# Side-chain preferences of a minibinder against Cse2/CasB

The target was the type I-E CRISPR-associated protein Cse2/CasB from Streptomyces.

Target sequence: MRVVRRACSTPAGRSDLRRGLNIVLADLEHPTGDAGESRWPLYTHLMAAGYQPPATANAELPRLLVAALYATHDAPNPRTFETTGAAPEAPFKPWHNLGWSFATACHRGVMTRDNATGTLGYLAELDQTTLQREIPAVVERLRSAKVRIIWPLLLKDLLRWPHQPAQVRLDWARSFHSTDSEETVK

Starting binder sequence: HGPISPSDAAELSDFLRELVDSAEEVVEKFLAYEEELRRKRRRLVREGASEEELAALDAELEDQYSSLVEYLADLVEDAREAMRHYLG

Modelled complex:
Amino acid sequence: MRVVRRACSTPAGRSDLRRGLNIVLADLEHPTGDAGESRWPLYTHLMAAGYQPPATANAELPRLLVAALYATHDAPNPRTFETTGAAPEAPFKPWHNLGWSFATACHRGVMTRDNATGTLGYLAELDQTTLQREIPAVVERLRSAKVRIIWPLLLKDLLRWPHQPAQVRLDWARSFHSTDSEETVK
Amino acid sequence: HGPISPSDAAELSDFLRELVDSAEEVVEKFLAYEEELRRKRRRLVREGASEEELAALDAELEDQYSSLVEYLADLVEDAREAMRHYLG
């Protein structure tokens, strides 16, 4: 995530990563290897910020997706950022995964517990490619409700999905049902 | 089929690198937050804050340290599970 935040520190970088969401979504629809040629706007800024592309598309697409989503939903506008000299945010907890985000949405009354449970159950049945196609709508819903998303944990869980899907599902369910979700509202 | 394929080795290496990058980031965030809390504690002492307010800051710092240790332990377990998947 450090590379992504650095790439978003310029107006051009932030703008190109935001537009890159459509490029990543198109790559997810066409898993044939044509994806690399359309990614030039993303690569220009990411590599200048120190990005090292992974060896496989299955390892790369989650990184590009999270970069584009961060740029779209959370990257501050660099032209207005000068007034944000506020104290650093509290470090995230290891359980601040997507299940925690849904529990936060329920606590704020923007989702019913039944709707959140059904959505998590639906996501849990998906393969990595289909999950990545669904994640943008989930992120938009949560962020439009100002529910915090911990981008490094989301990225880690997307990268774990091909080899630890059962454990990721369990981690999300545990965080969703935990009574400790209220301790992170500070 | 026996030995790890070059493709599987690359995926494992990429994942382990991501775990290392995550560990570095969370340590950096913890150290920045620890400095913030210690600075706030010094201000509150100077301003005559109650024992309860100071204890709340001390408890927050203990909680963040415990959470860092848990996070790093989880990263080790993630690495072990990935190695089991690709190498086992």

All structures and binding outcomes are in silico predictions from a model of the interface, not measurements.

## The target's K156–H163 stretch and P88–W95 loop

In the first trial, L75I in the binder's second helix scored about level with the starting design, which remained the current lead. Leucine had only grazed target K156, and isoleucine made no lasting contact, so there was apparently little to lose.

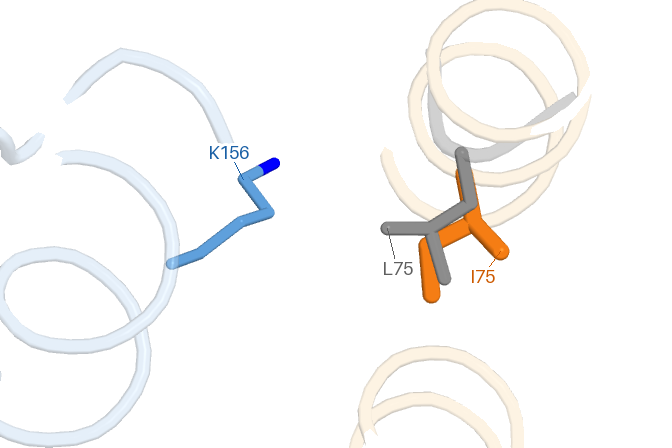
L75I near target K156, with the old side chain in gray, the new in orange and the target in blue. Each close-up shows one of several predicted models, with close polar atoms joined by dashes; a bond that most other predictions lack is treated as absent in the text.

Y33T+D74K, one mutation in each helix, was computed to be unfavorable. Binder Y33 had rested on target A90 and P91, while D74 had brushed target P94. The variant could not be placed reliably. Losing the aromatic ring may have mattered, but the charge reversal was not tested separately.

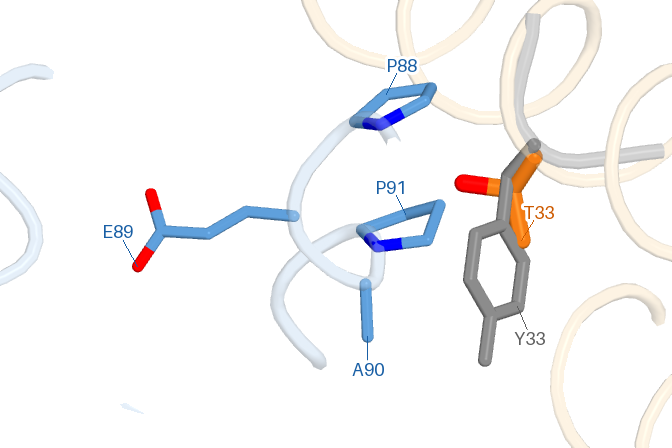
Y33T, overlaid on the earlier design's pose, beside target P88, E89, A90 and P91.

F15Y, in the first helix, was expected to hurt. Phenylalanine had nestled against target L159, R160 and H163, whereas the tyrosine variant had no dependable binding mode. This partly nonpolar site may accommodate a hydroxyl poorly.

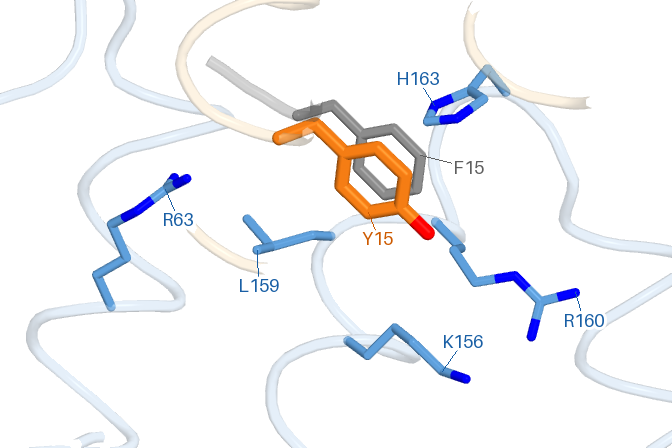
F15Y among target L159, R160 and H163.

E70Q, in the second helix, gave a large predicted gain and became the current lead. Glutamate had skimmed target P94 and W95, whereas glutamine settled against P94. Binder L75 also packed against target K156, although binder S67 lost its packing with target K93. A neutral amide plausibly sheds water more easily than a carboxylate when lying against proline.

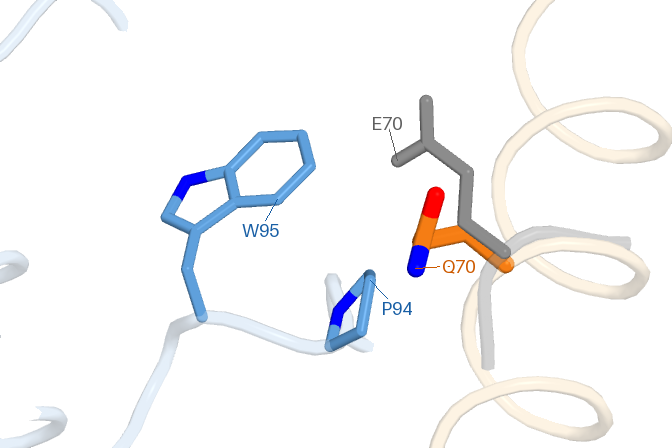
E70Q beside target P94 and W95.

## The binder's first helix

L19F+E25M scored far below the current lead, with no reliable placement on the target. Binder L19 had lain against target K156, and binder E25 had contacted target R2 and formed a salt bridge with R5. Crowding by the larger ring, loss of the charge pair, or both could have been responsible.

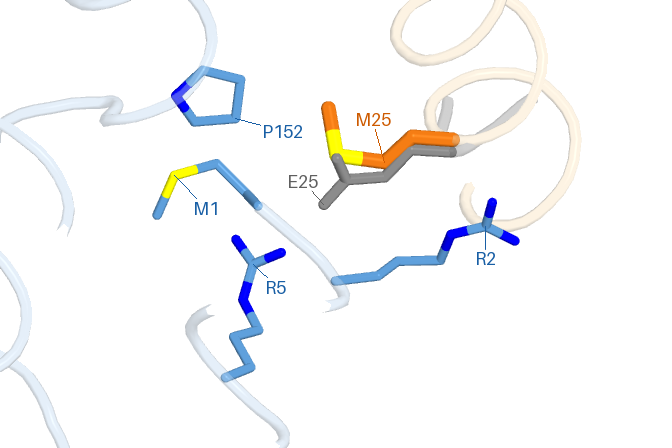
E25M near target M1, R2 and R5.

D14E was expected to make a much weaker binder. Aspartate had fitted against target P54, A55 and A59 and hydrogen-bonded to the backbone of A55 and T56. Glutamate retained only the P54 contact. Since the charge was unchanged, the extra methylene probably pushed the carboxylate out of register with that loop.

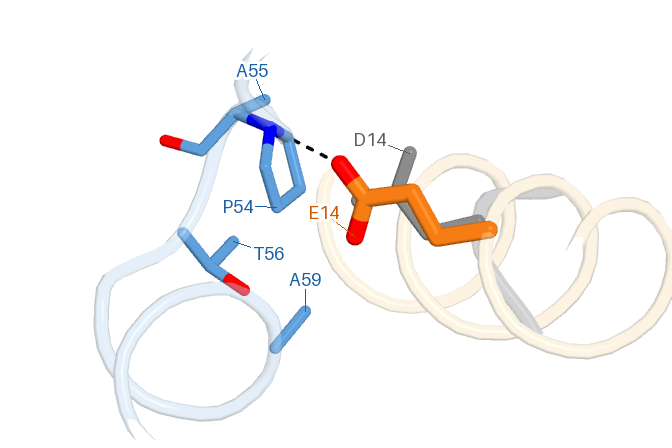
D14E beside target P54, A55, T56 and A59.

S7E+E11Q was computed to be favorable, and both mutations were carried forward. Binder E7 lightly touched target T56, where serine had made no steady contact, and binder Q11 packed against T56 as glutamate had. Binder R17 lost a hydrogen bond to target Q52. These contacts did not clearly explain the gain.

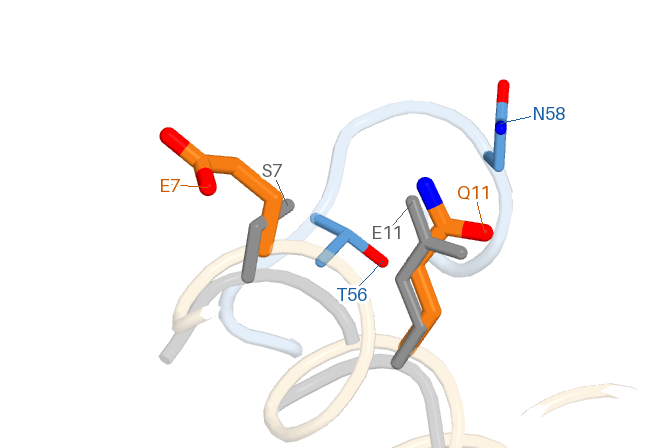
S7E+E11Q near target T56 and N58.

## Around target P94

Y71F, in the second helix, produced a predicted loss. Both rings lay against target F92, P94 and L153, but contacts shifted elsewhere: binder A32 and Y33 lost target P88 and A90, respectively, while binder K29 gained a salt bridge to target E89. The hydroxyl seemed useful, although no contact of its own showed why.

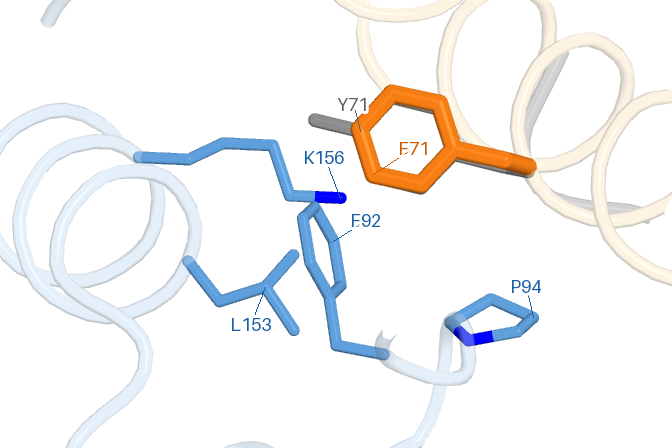
Y71F among target F92, P94, L153 and K156.

The neighboring mutation Q70W scored below the current lead. Despite its size, tryptophan only grazed target P94, against which glutamine had packed. Together with the glutamate result, this suggested a preference for a neutral side chain of moderate size.

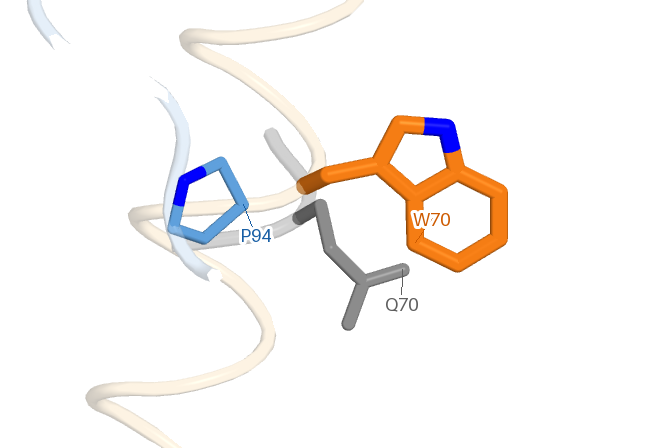
Q70W beside target P94.

## Around target P54

D14Y, in the first helix, was computed to be unfavorable. Tyrosine hydrogen-bonded to target Y51 and spread across Y51, P54, A59, E60 and R63, but gave up aspartate's bonds to target A55 and T56. As with D14E, losing those bonds was a likely cause, and broader packing did not compensate.

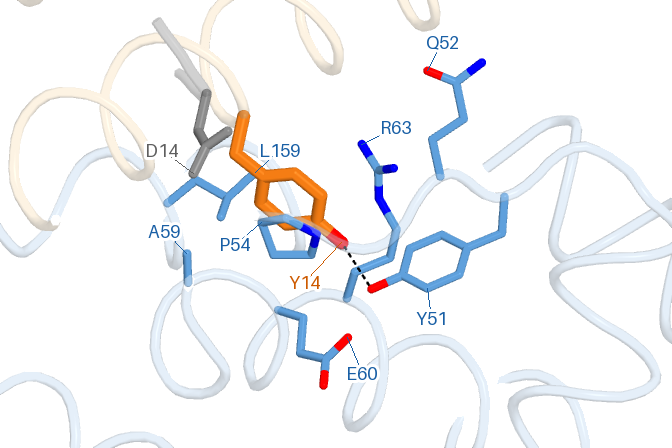
D14Y among target Y51, P54, A59, E60 and R63.

## Near target R2 and P88–A90

E24R+E36A, both in the first helix, scored above the current lead and replaced it. Binder E24 had by then been only marginally in contact with target R2, and arginine found no steady partner. Alanine preserved the packing of binder position 36 against target P88, suggesting that a small nonpolar group sufficed there. Binder Q11 also gained a hydrogen bond to target T56, and binder Y71 reached target K156. Neither mutation could be credited alone.

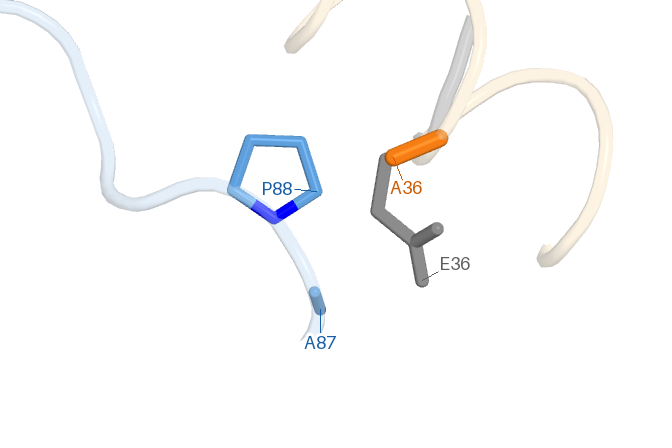
E36A beside target A87 and P88.

E28D+E60R, spanning both helices, was expected to hurt. The shorter aspartate lost the salt bridge from binder E28 to target R2, and arginine lost the faint contact of binder E60 with target A90. Binder E25 also disengaged from R2. This wider loosening may have contributed, though the two mutations could not be separated.

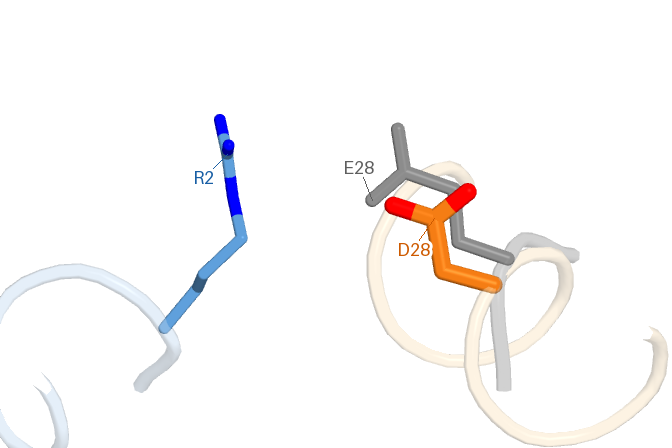
E28D near target R2.

## Along the binder's helical face

F15L+R17L, in the first helix, brought a large predicted loss. Binder L15 kept target H163 but lost L159 and R160, while L17 lacked arginine's hydrogen bond to the backbone of target Q52. Any relief from removing a positive charge near target R63 was apparently outweighed. Alongside F15Y, the result was consistent with a close fit for phenylalanine.

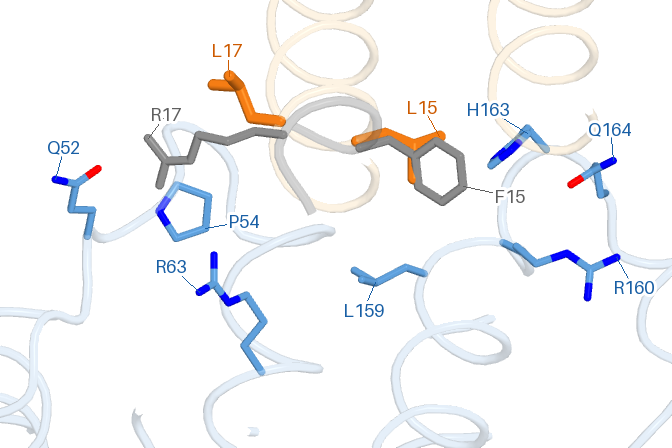
F15L+R17L with target Q52, R63, L159, R160 and H163.

K29F, farther along that helix, was expected to give a weaker binder. Lysine had packed against target P91, and phenylalanine extended this to E89 and A90. However, binder V26 lost target F92, binder Y33 lost target E89, and binder Q11 lost its hydrogen bond to target T56. The ring may have gained its contacts at its neighbors' expense.

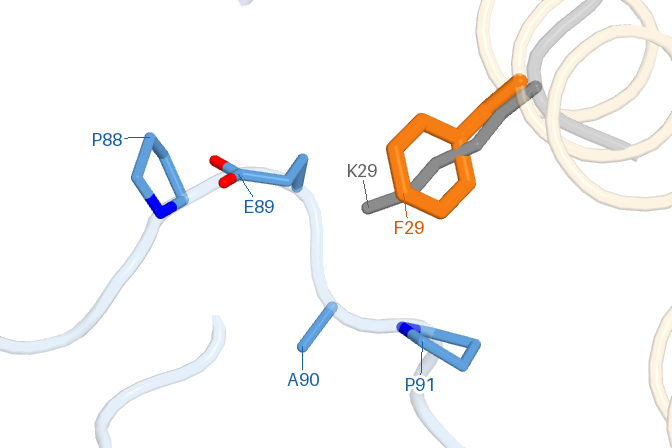
K29F against target E89, A90 and P91.

V26D+Y71D was computed to be strongly unfavorable. From separate helices, binder V26 and Y71 had converged on target F92, with Y71 also covering target P94, L153 and K156. No trustworthy complex emerged for the variant, probably because carboxylates are costly to bury in a largely hydrophobic patch.

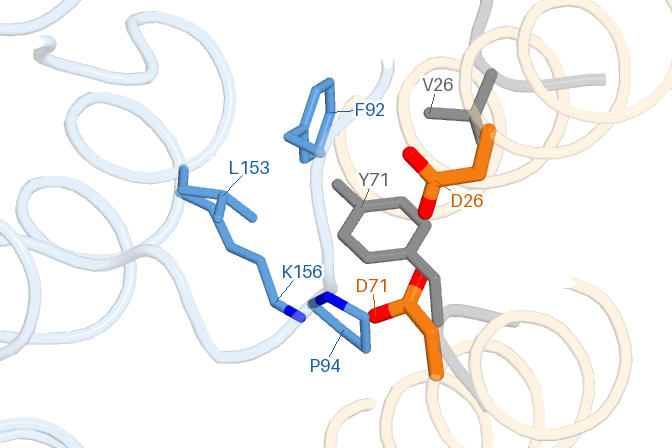
V26D+Y71D near target F92, P94, L153 and K156.

R24V+E28R, in the first helix, left the prediction essentially unchanged and was not adopted. Neither residue at binder position 24 engaged the target steadily, while binder R28 replaced the salt bridge to target R2 with a nearby like charge. The contacts did not explain this tolerance, which argued against blaming the E28D+E60R loss on that bridge alone.

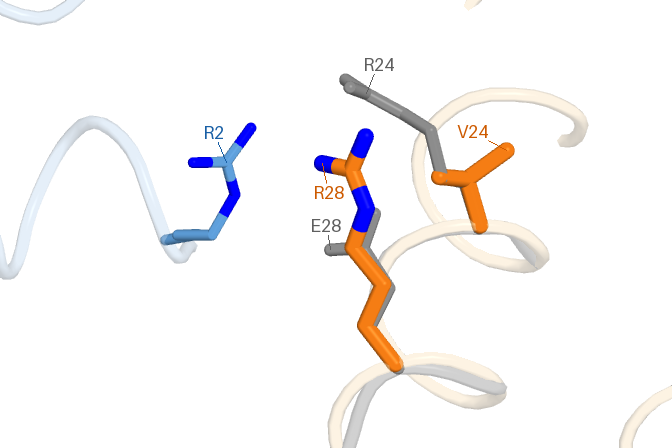
R24V+E28R near target R2.

## The interface as a whole

The best design carried S7E+E11Q+E24R+E36A+E70Q. It scored far above the start, and its interface was predicted with confidence.

Final binder sequence: HGPISPEDAAQLSDFLRELVDSAREVVEKFLAYEEALRRKRRRLVREGASEEELAALDAELEDQYSSLVQYLADLVEDAREAMRHYLG

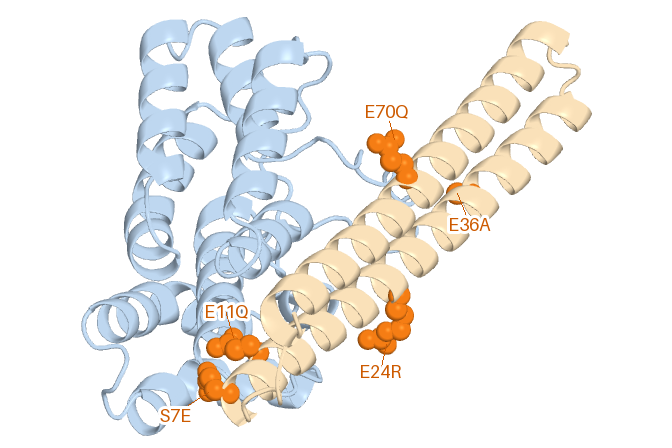
The final complex, with the target in pale blue, the binder in pale orange and side chains that differ from the start as orange spheres.

On the binder's first helix, the predictions favored aspartate at position 14, sized to hydrogen-bond with target A55 and T56, and phenylalanine at 15 against target L159, R160 and H163. On the second, they favored neutral glutamine at 70 against target P94, the clearest single gain, and tyrosine at 71 over target F92, P94 and L153.

Paired mutations gave less direct support for keeping binder L19, V26 and Y33 for packing and an acidic E25 opposite target R5, and for adopting E7 with Q11 and R24 with A36. Salt bridges from binder D78 to target K156 and R160, binder E18 to target R63, and binder D63 to target K93 were present but never tested.

The predictions disfavored lengthening binder residue 14, adding a hydroxyl at 15 or removing one at 71, placing bulky rings at 29 or 70, and introducing acids at 26 and 71 together. Overall, they favored side chains matched in length and polarity to their sites over those that simply touched more of the target.